# A nanobody against the UPF0235 protein NITLEN_40402

Target, from Nitrospiraceae: MTHPIVQDTKGGAIITIQVQPKASKSECVGLHGDALKVRVAAPPIDGRANDALLAFLAAQLKVPPSTLAIQAGAVGRHKRVLCTTLHAAEVLARLGLTAAKGPVV

Starting nanobody: QVQLVETGGGLVQPGGSLRLSCAASGFIGGILLMGWARQVPGKGLEWVSYIFGNGLIGYQDSVKGRFTISRDNAKSTVYLQMNSLKPEDTAVYYCATGTYDEETREGDDSWGQGTQVTVSS

A model of the two together, with the target as the first chain:
Amino acid sequence: MTHPIVQDTKGGAIITIQVQPKASKSECVGLHGDALKVRVAAPPIDGRANDALLAFLAAQLKVPPSTLAIQAGAVGRHKRVLCTTLHAAEVLARLGLTAAKGPVV
Amino acid sequence: QVQLVETGGGLVQPGGSLRLSCAASGFIGGILLMGWARQVPGKGLEWVSYIFGNGLIGYQDSVKGRFTISRDNAKSTVYLQMNSLKPEDTAVYYCATGTYDEETREGDDSWGQGTQVTVSS
């Protein structure tokens, strides 16, 4: 356990996402509780929104789509996505959730 | 490497307020987040509120509207203003920080020792 929305596991990093379908473009739009809110450019039909989410995440994380898998709860808006090749810290950095350097003095 | 010191806990009546502080010292690379988690008696550890390095803020639903997290970068300090406190907010509150070093691609977590907050009449 290391972070509210991305947690390390033995199999990789688990990302907790609240998906908003029917957007004009796919984008990360903020936080809701311990989930990252992501809009996807896809209808609210189960398989299409999931595919759009994984494509968006693969592009943002610069990883092959085959390294991403939606875990239990694939239906509905609350998704858990496993990334098998990155640790939680790397996922957060690639999603742009870090400062380049933090002034802690 | 990173040291976190929490202050501001104590005993308050329901409806009261407390302000927790967490001062960080030591070397910190890129900051992923700073924030607060709590250990409620008889339950597991749960995140309360956090600020990511880019400034995005999250709150647990049960504290949203009552708690406010803020940060003073000049003092390397994060604060949790807790208003309208309820008995169910009674817990040990821990400050936590995560860092990420882009050169080594390594992350690290640091936790404070915890400060007790007790809300009781």

Residues are numbered sequentially along each chain, without an antibody numbering scheme. The site on the target combines the N-terminal loop (His3, Pro4, Ile5), Leu31 and the turn beyond it, a helix carrying Ala89, Glu90, Leu92 and Ala93, and the following loop from Gly96 onward. The nanobody meets it with all three CDRs and a little framework.

All structures and effects on binding are computed, with mutants ranked by the quality of their modelled interface, and nothing is measured. Each mutant is built on the current lead and compared with it, beginning with the starting nanobody.

1. The first mutant combines I57V in CDR2 with G107P in CDR3. Binder Ile57 grazes target Leu31, and binder Gly107 grazes target Ala89. The mutant ranks worse and is set aside. It has no reliable pose, which such faint contacts do not explain. Proline may restrict the shape of CDR3, although the valine could also contribute.

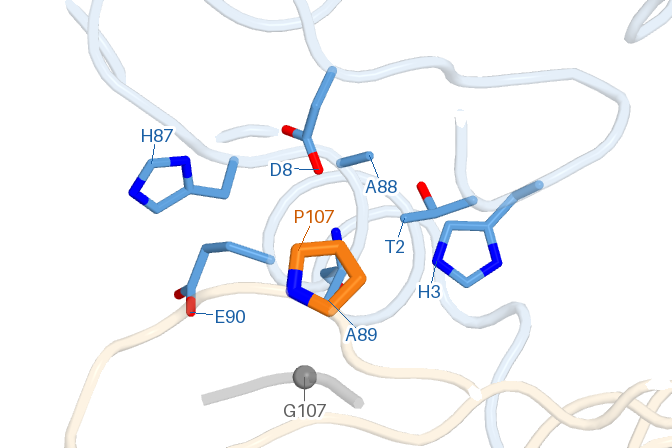
G107P laid onto the lead's pose near target His87, Ala89 and Glu90, with the old residue in gray, the new in orange and target residues in blue. Each close-up shows one of several predicted models, with close polar atoms joined by dashes; a bond that most other predictions lack is treated as absent in the text.

2. L32M, Y59T and G107D alter one position in each CDR. Binder Leu32 rests against target His3, Ala89, Leu92 and Thr98, while binder Tyr59 and Gly107 only brush target Gly33 and Ala89, respectively. This combination ranks far worse, and its placement is uncertain. Flexible methionine may fill the leucine's niche less well, and the aspartate may bring negative charge near target Glu90.

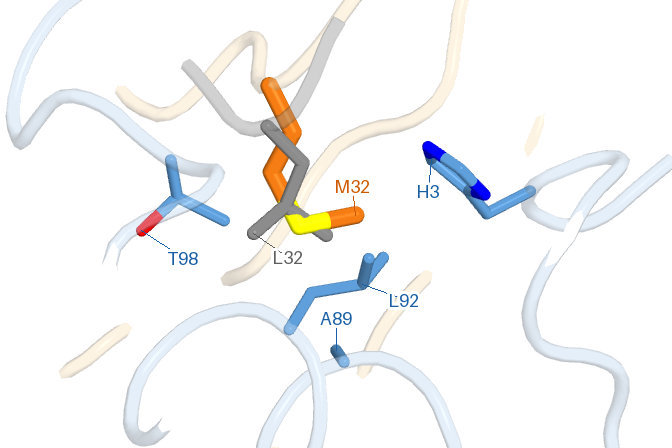
L32M with target His3, Ala89, Leu92 and Thr98.

3. I57W enlarges the binder residue at the edge of target Leu31, and Y100L removes a CDR3 ring that lies on target Ala89, Glu90 and Ala93. The result ranks far worse, with no dependable binding mode. Leucine probably covers the helix less fully than a flat ring, and tryptophan may crowd CDR2.

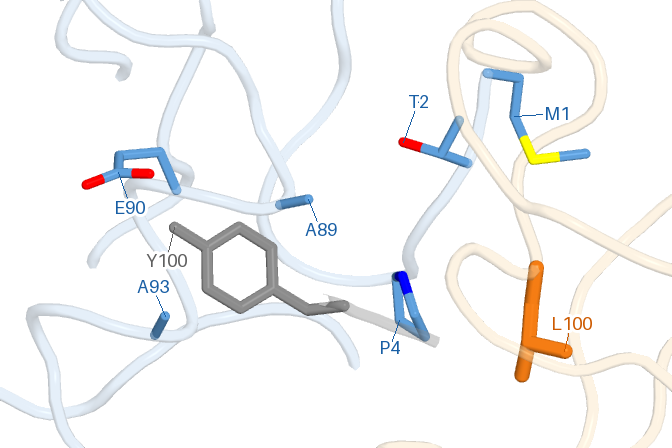
Y100L laid onto the lead's pose beside target Ala89, Glu90 and Ala93.

4. I31W, G53S and R105E come together. Binder Ile31 skims target Thr98, Ala99 and Gly102, and binder Gly53 forms a main-chain hydrogen bond with target Leu97. Binder Arg105 makes a salt bridge to target Glu90, though it also lies near the like-charged target Arg94. The mutant ranks far worse and cannot be placed with confidence. Reversing the charge plausibly turns attraction to Glu90 into repulsion, but either added side chain could also interfere.

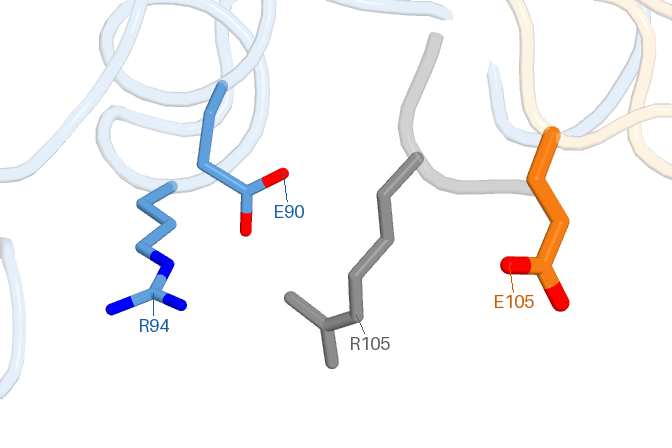
R105E with target Glu90 and Arg94.

5. L32Q makes the binder leucine beside target Ala89 and Leu92 polar, and D109T replaces a CDR3 aspartate that contacts target Thr2. The pair ranks far worse. No credible pose emerges, perhaps because glutamine buries an amide among largely nonpolar neighbors that cannot replace its hydrogen bonds to water.

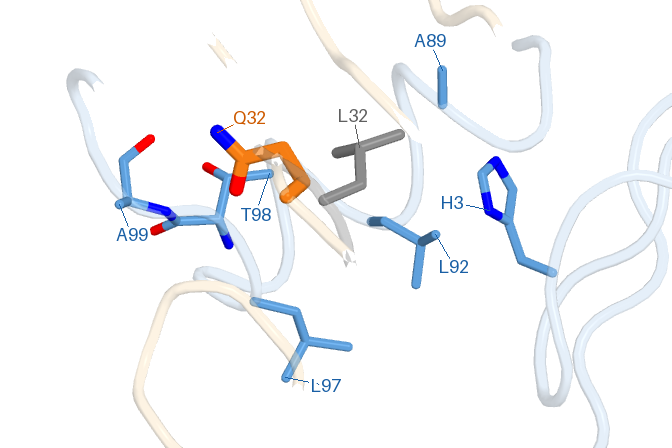
L32Q laid onto the lead's pose among target His3, Ala89, Leu92, Leu97 and Thr98.

6. The next changes are L33M and Y50K. Binder Leu33 touches target His3 and Pro4, while binder Tyr50 lies against target Pro4 and Leu31 and hydrogen-bonds to the backbone of target Gly33. Together they rank far worse, leaving the pose unresolved. Both disturb the surroundings of Pro4, and lysine offers a charge where an aromatic face probably suits the proline ring.

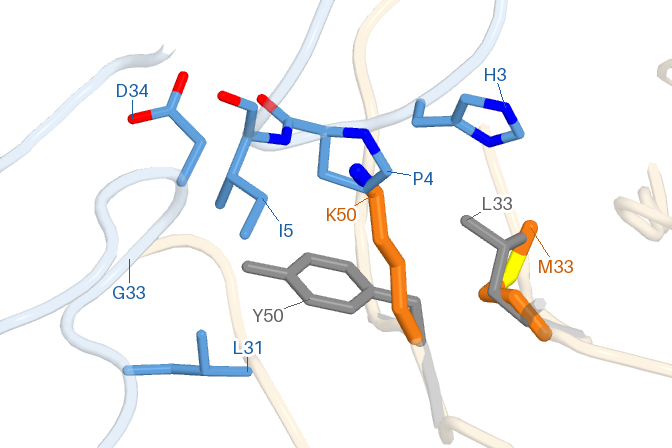
Y50K and L33M laid onto the lead's pose around target His3, Pro4, Leu31 and Gly33.

7. Y59R and G98T change peripheral residues, since binder Tyr59 hardly reaches target Gly33 and binder Gly98, in CDR3, hardly reaches target His3. This mutant ranks better and becomes the current lead. Binder Thr98 now packs against His3 and hydrogen-bonds to it, while binder Leu32 and Leu33 lose contact with that histidine. Binder Arg105 adds packing against target Glu90, and the new Arg59 has no lasting target contact. The threonine, small and able to hydrogen-bond, is the likelier source of the gain, though it is not tested alone.

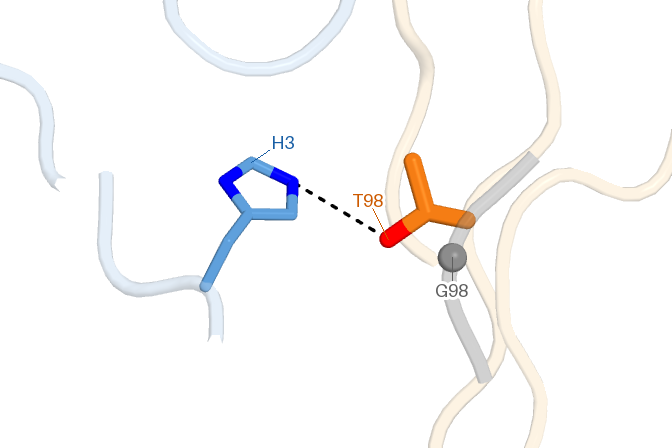
G98T with target His3.

8. G30L, Y100W and G107A each add bulk. Binder Gly30 has no persistent contact, binder Tyr100 covers target Ala89, Glu90 and Ala93, and binder Gly107 lies just within reach of Ala89. The mutant ranks better, and all three changes pass into the current lead. Binder Trp100 keeps the helix contacts and extends to target Thr98, which binder Leu30 also meets. Binder Ala107 remains marginal, and framework Trp47 gains contact with target Met1. Broader nonpolar coverage is a reasonable explanation, with the credit undivided.

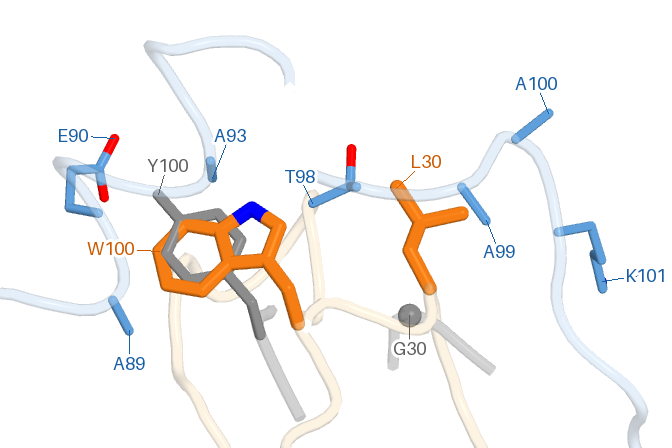
Y100W and G30L with target Ala89, Glu90, Ala93 and Thr98.

9. Y50T and G53L both fall in CDR2. In the current lead, binder Tyr50 rests on target Pro4, and binder Gly53 bonds to the main chain of target Leu97. This mutant ranks far worse, without a trustworthy pose. Threonine may be too short to cover the proline, and a side chain at position 53 may obstruct the close approach of the backbones.

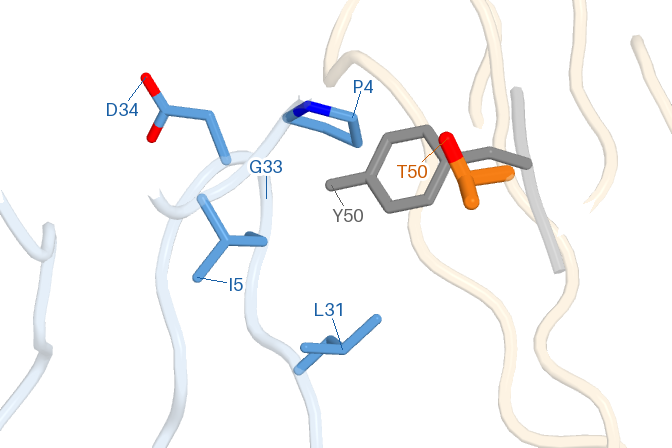
Y50T laid onto the lead's pose near target Pro4, Ile5, Leu31 and Asp34.

10. L30F, Y50R and R105S alter the binder's contacts with target Thr98, Pro4 and Glu90, respectively. They rank far worse, and the model settles on no convincing arrangement. Serine cannot form the salt bridge, and arginine at position 50 may, like lysine, be a poor substitute for the ring.

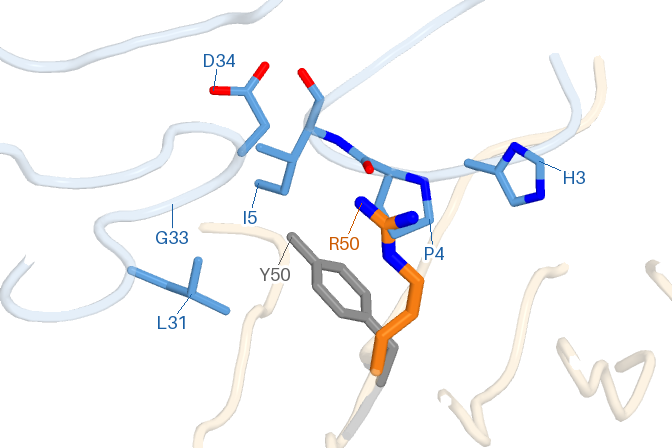
Y50R laid onto the lead's pose near target Pro4, Ile5, Leu31 and Asp34.

11. F27L and I28T sit at the start of CDR1. Binder Phe27 just brushes target Val105, and binder Ile28 has no consistent partner. The mutant ranks better and takes over as the current lead. Neither new residue holds a steady target contact, so direct interactions do not explain the gain. An effect on the shape of CDR1 is possible.

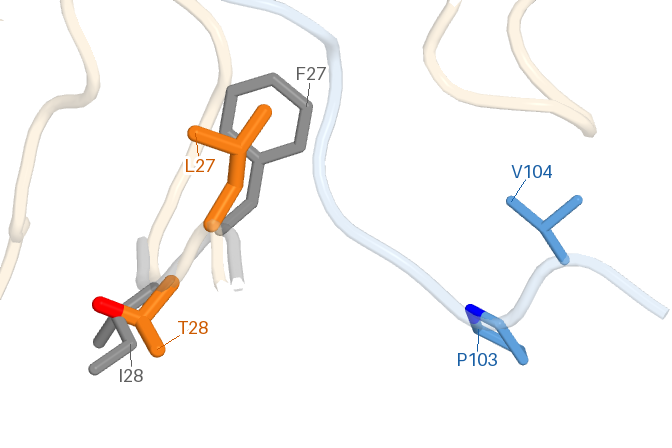
F27L and I28T with target Pro103 and Val104.

12. L30S, Y50R and F52L are combined. Binder Leu30 touches target Thr98, and binder Tyr50 now packs against target Pro4 and Ile5 and hydrogen-bonds to target Asp34. Binder Phe52 sits among target Ile5, Leu31, Leu92 and Leu97. The mutant ranks far worse and has no well-defined pose. Arginine could in principle pair with Asp34, but losing both CDR2 rings probably costs more than such a pairing returns.

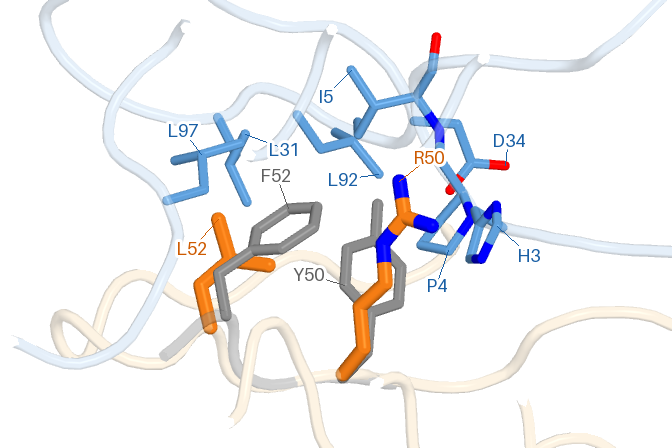
F52L and Y50R laid onto the lead's pose with target Pro4, Ile5, Leu31, Asp34, Leu92 and Leu97.

13. L30F and F52L exchange side-chain types between the binder leucine on target Thr98 and the binder phenylalanine in the hydrophobic cluster. The exchange ranks far worse. The pose shifts, and binder Leu52 keeps target Leu31 and Leu97 but misses Ile5 and Leu92. Binder Phe30 lies instead on target Ala99, Ala100 and Lys101. The hydrogen bonds from binder Ile31 to target Ala99 and from binder Asn54 to target Gly96 disappear, as does the contact of binder Trp100 with target Thr98. Leucine seems too small to span the cluster, although Phe30 may also drive the shift.

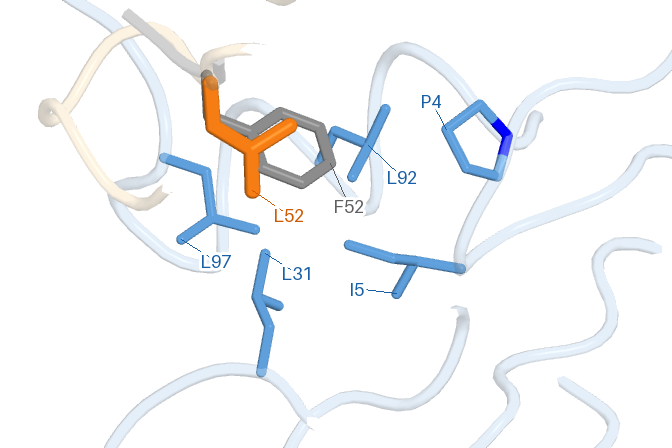
F52L with target Pro4, Ile5, Leu31, Leu92 and Leu97.

14. Y50L and F52L replace the binder rings that face target Pro4, Ile5 and the nearby leucines, while R105P removes the partner of target Glu90. Again the mutant ranks far worse, and its position is in doubt. Nonpolar character alone may not replace the rings' shape or the tyrosine hydroxyl, but the proline, which removes a charge and constrains CDR3, confounds that reading.

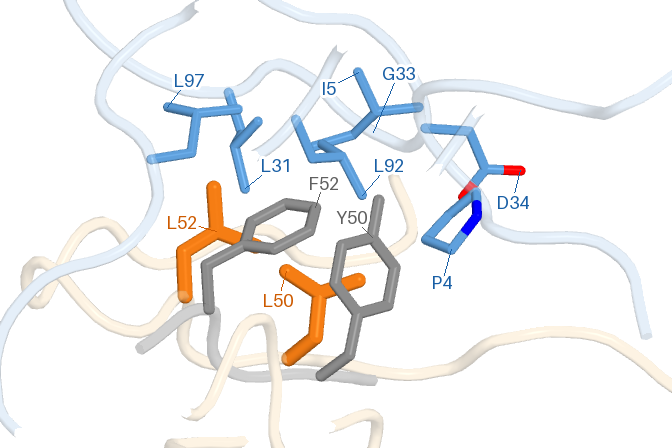
F52L and Y50L with target Pro4, Ile5, Leu31, Asp34, Leu92 and Leu97.

15. L32V shortens a binder residue that now contacts target Ala89, Leu92, Leu97 and Thr98. It comes with G53Y, at the backbone bond to target Leu97, and R105Y, at the salt bridge to target Glu90. The three rank far worse and yield no reliable complex. Valine may leave a gap, Tyr53 may crowd the target loop, and Tyr105 lacks the positive charge.

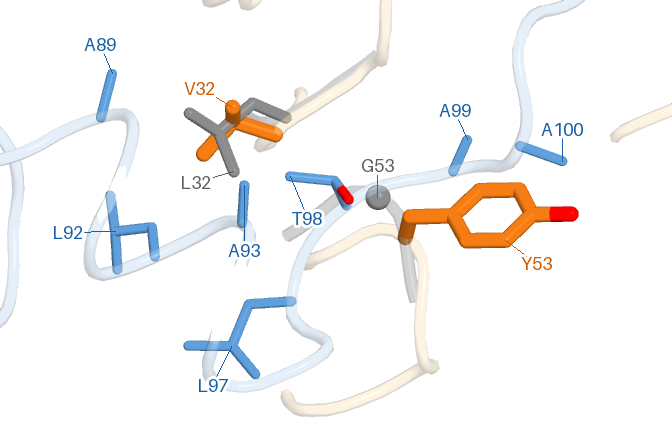
L32V and G53Y laid out with target Ala89, Leu92, Leu97 and Thr98.

16. L33N and N54L swap polar and nonpolar character. Binder Leu33 lies on target Pro4. Binder Asn54 hydrogen-bonds to the backbone of target Gly96, and both packs against target Leu97 and shares a main-chain bond with it. The swap ranks far worse, with the pose undetermined. Each new residue appears mismatched, since asparagine is polar beside the proline and a leucine side chain cannot bond to Gly96.

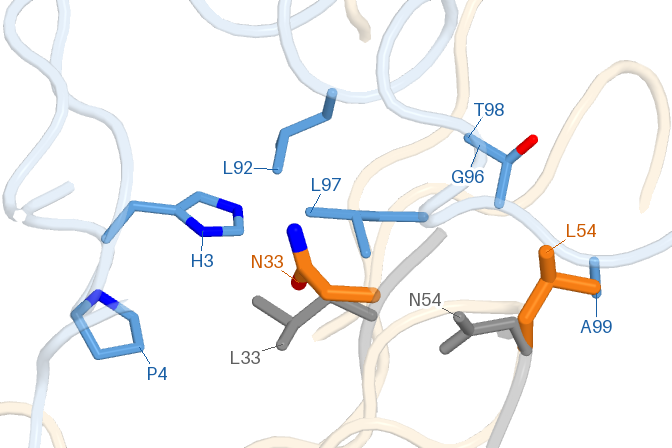
N54L and L33N laid onto the lead's pose near target Pro4, Gly96 and Leu97.

17. N54Q lengthens the binder amide that bonds to target Gly96, and R59T shortens a binder residue that only grazes target Gly33. This mutant ranks far worse. Binder Gln54 keeps the main-chain bond to target Leu97 and packs against Gly96 and Leu97, but the hydrogen bond to Gly96 is gone. Binder Thr59 remains marginal. The extra methylene probably misplaces the amide, though an indirect effect at position 59 is not excluded.

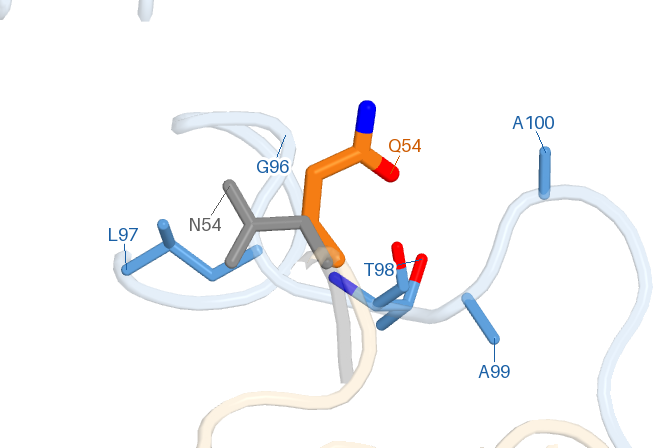
N54Q with target Gly96, Leu97 and Thr98.

The best design overall is mutant 11, which carries F27L, I28T, G30L, Y59R, G98T, Y100W and G107A. It ranks far better than the starting nanobody, and its predicted interface is of moderate confidence.

Its sequence: QVQLVETGGGLVQPGGSLRLSCAASGLTGLILLMGWARQVPGKGLEWVSYIFGNGLIGRQDSVKGRFTISRDNAKSTVYLQMNSLKPEDTAVYYCATTTWDEETREADDSWGQGTQVTVSS

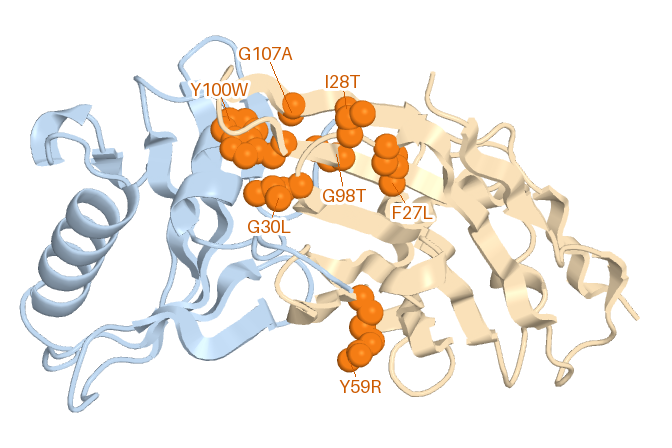
The whole final complex, with the target pale blue, the binder pale orange and the side chains that differ from the start as orange spheres.

Because every mutant has several changes, the preferences at single positions are inferences. The predictions favor a hydrophobic center, with binder Phe52 among target Ile5, Leu31, Leu92 and Leu97, and binder Leu32 against target Ala89, Leu92, Leu97 and Thr98. Target Pro4 is best served by binder Leu33, Trp47 and Tyr50, with the tyrosine also bonding to target Asp34. Along target Gly96 and Leu97, the favored arrangement is a glycine at binder position 53 and a short amide, asparagine, at 54.

Around this center, the predictions favor a broad ring at binder position 100 over the target helix, a positive charge at 105 facing target Glu90, a small hydrogen-bonding side chain at 98 for target His3, and leucine at 30 against target Thr98. The gains all come from mutants that fill out or adjust the rim and leave the center intact. Changes to avoid, on the same computed evidence, are those that remove the rings at binder positions 50 and 52, replace Leu32 or Leu33, add a side chain at 53, lengthen or remove the amide at 54, or give up the salt bridge of Arg105.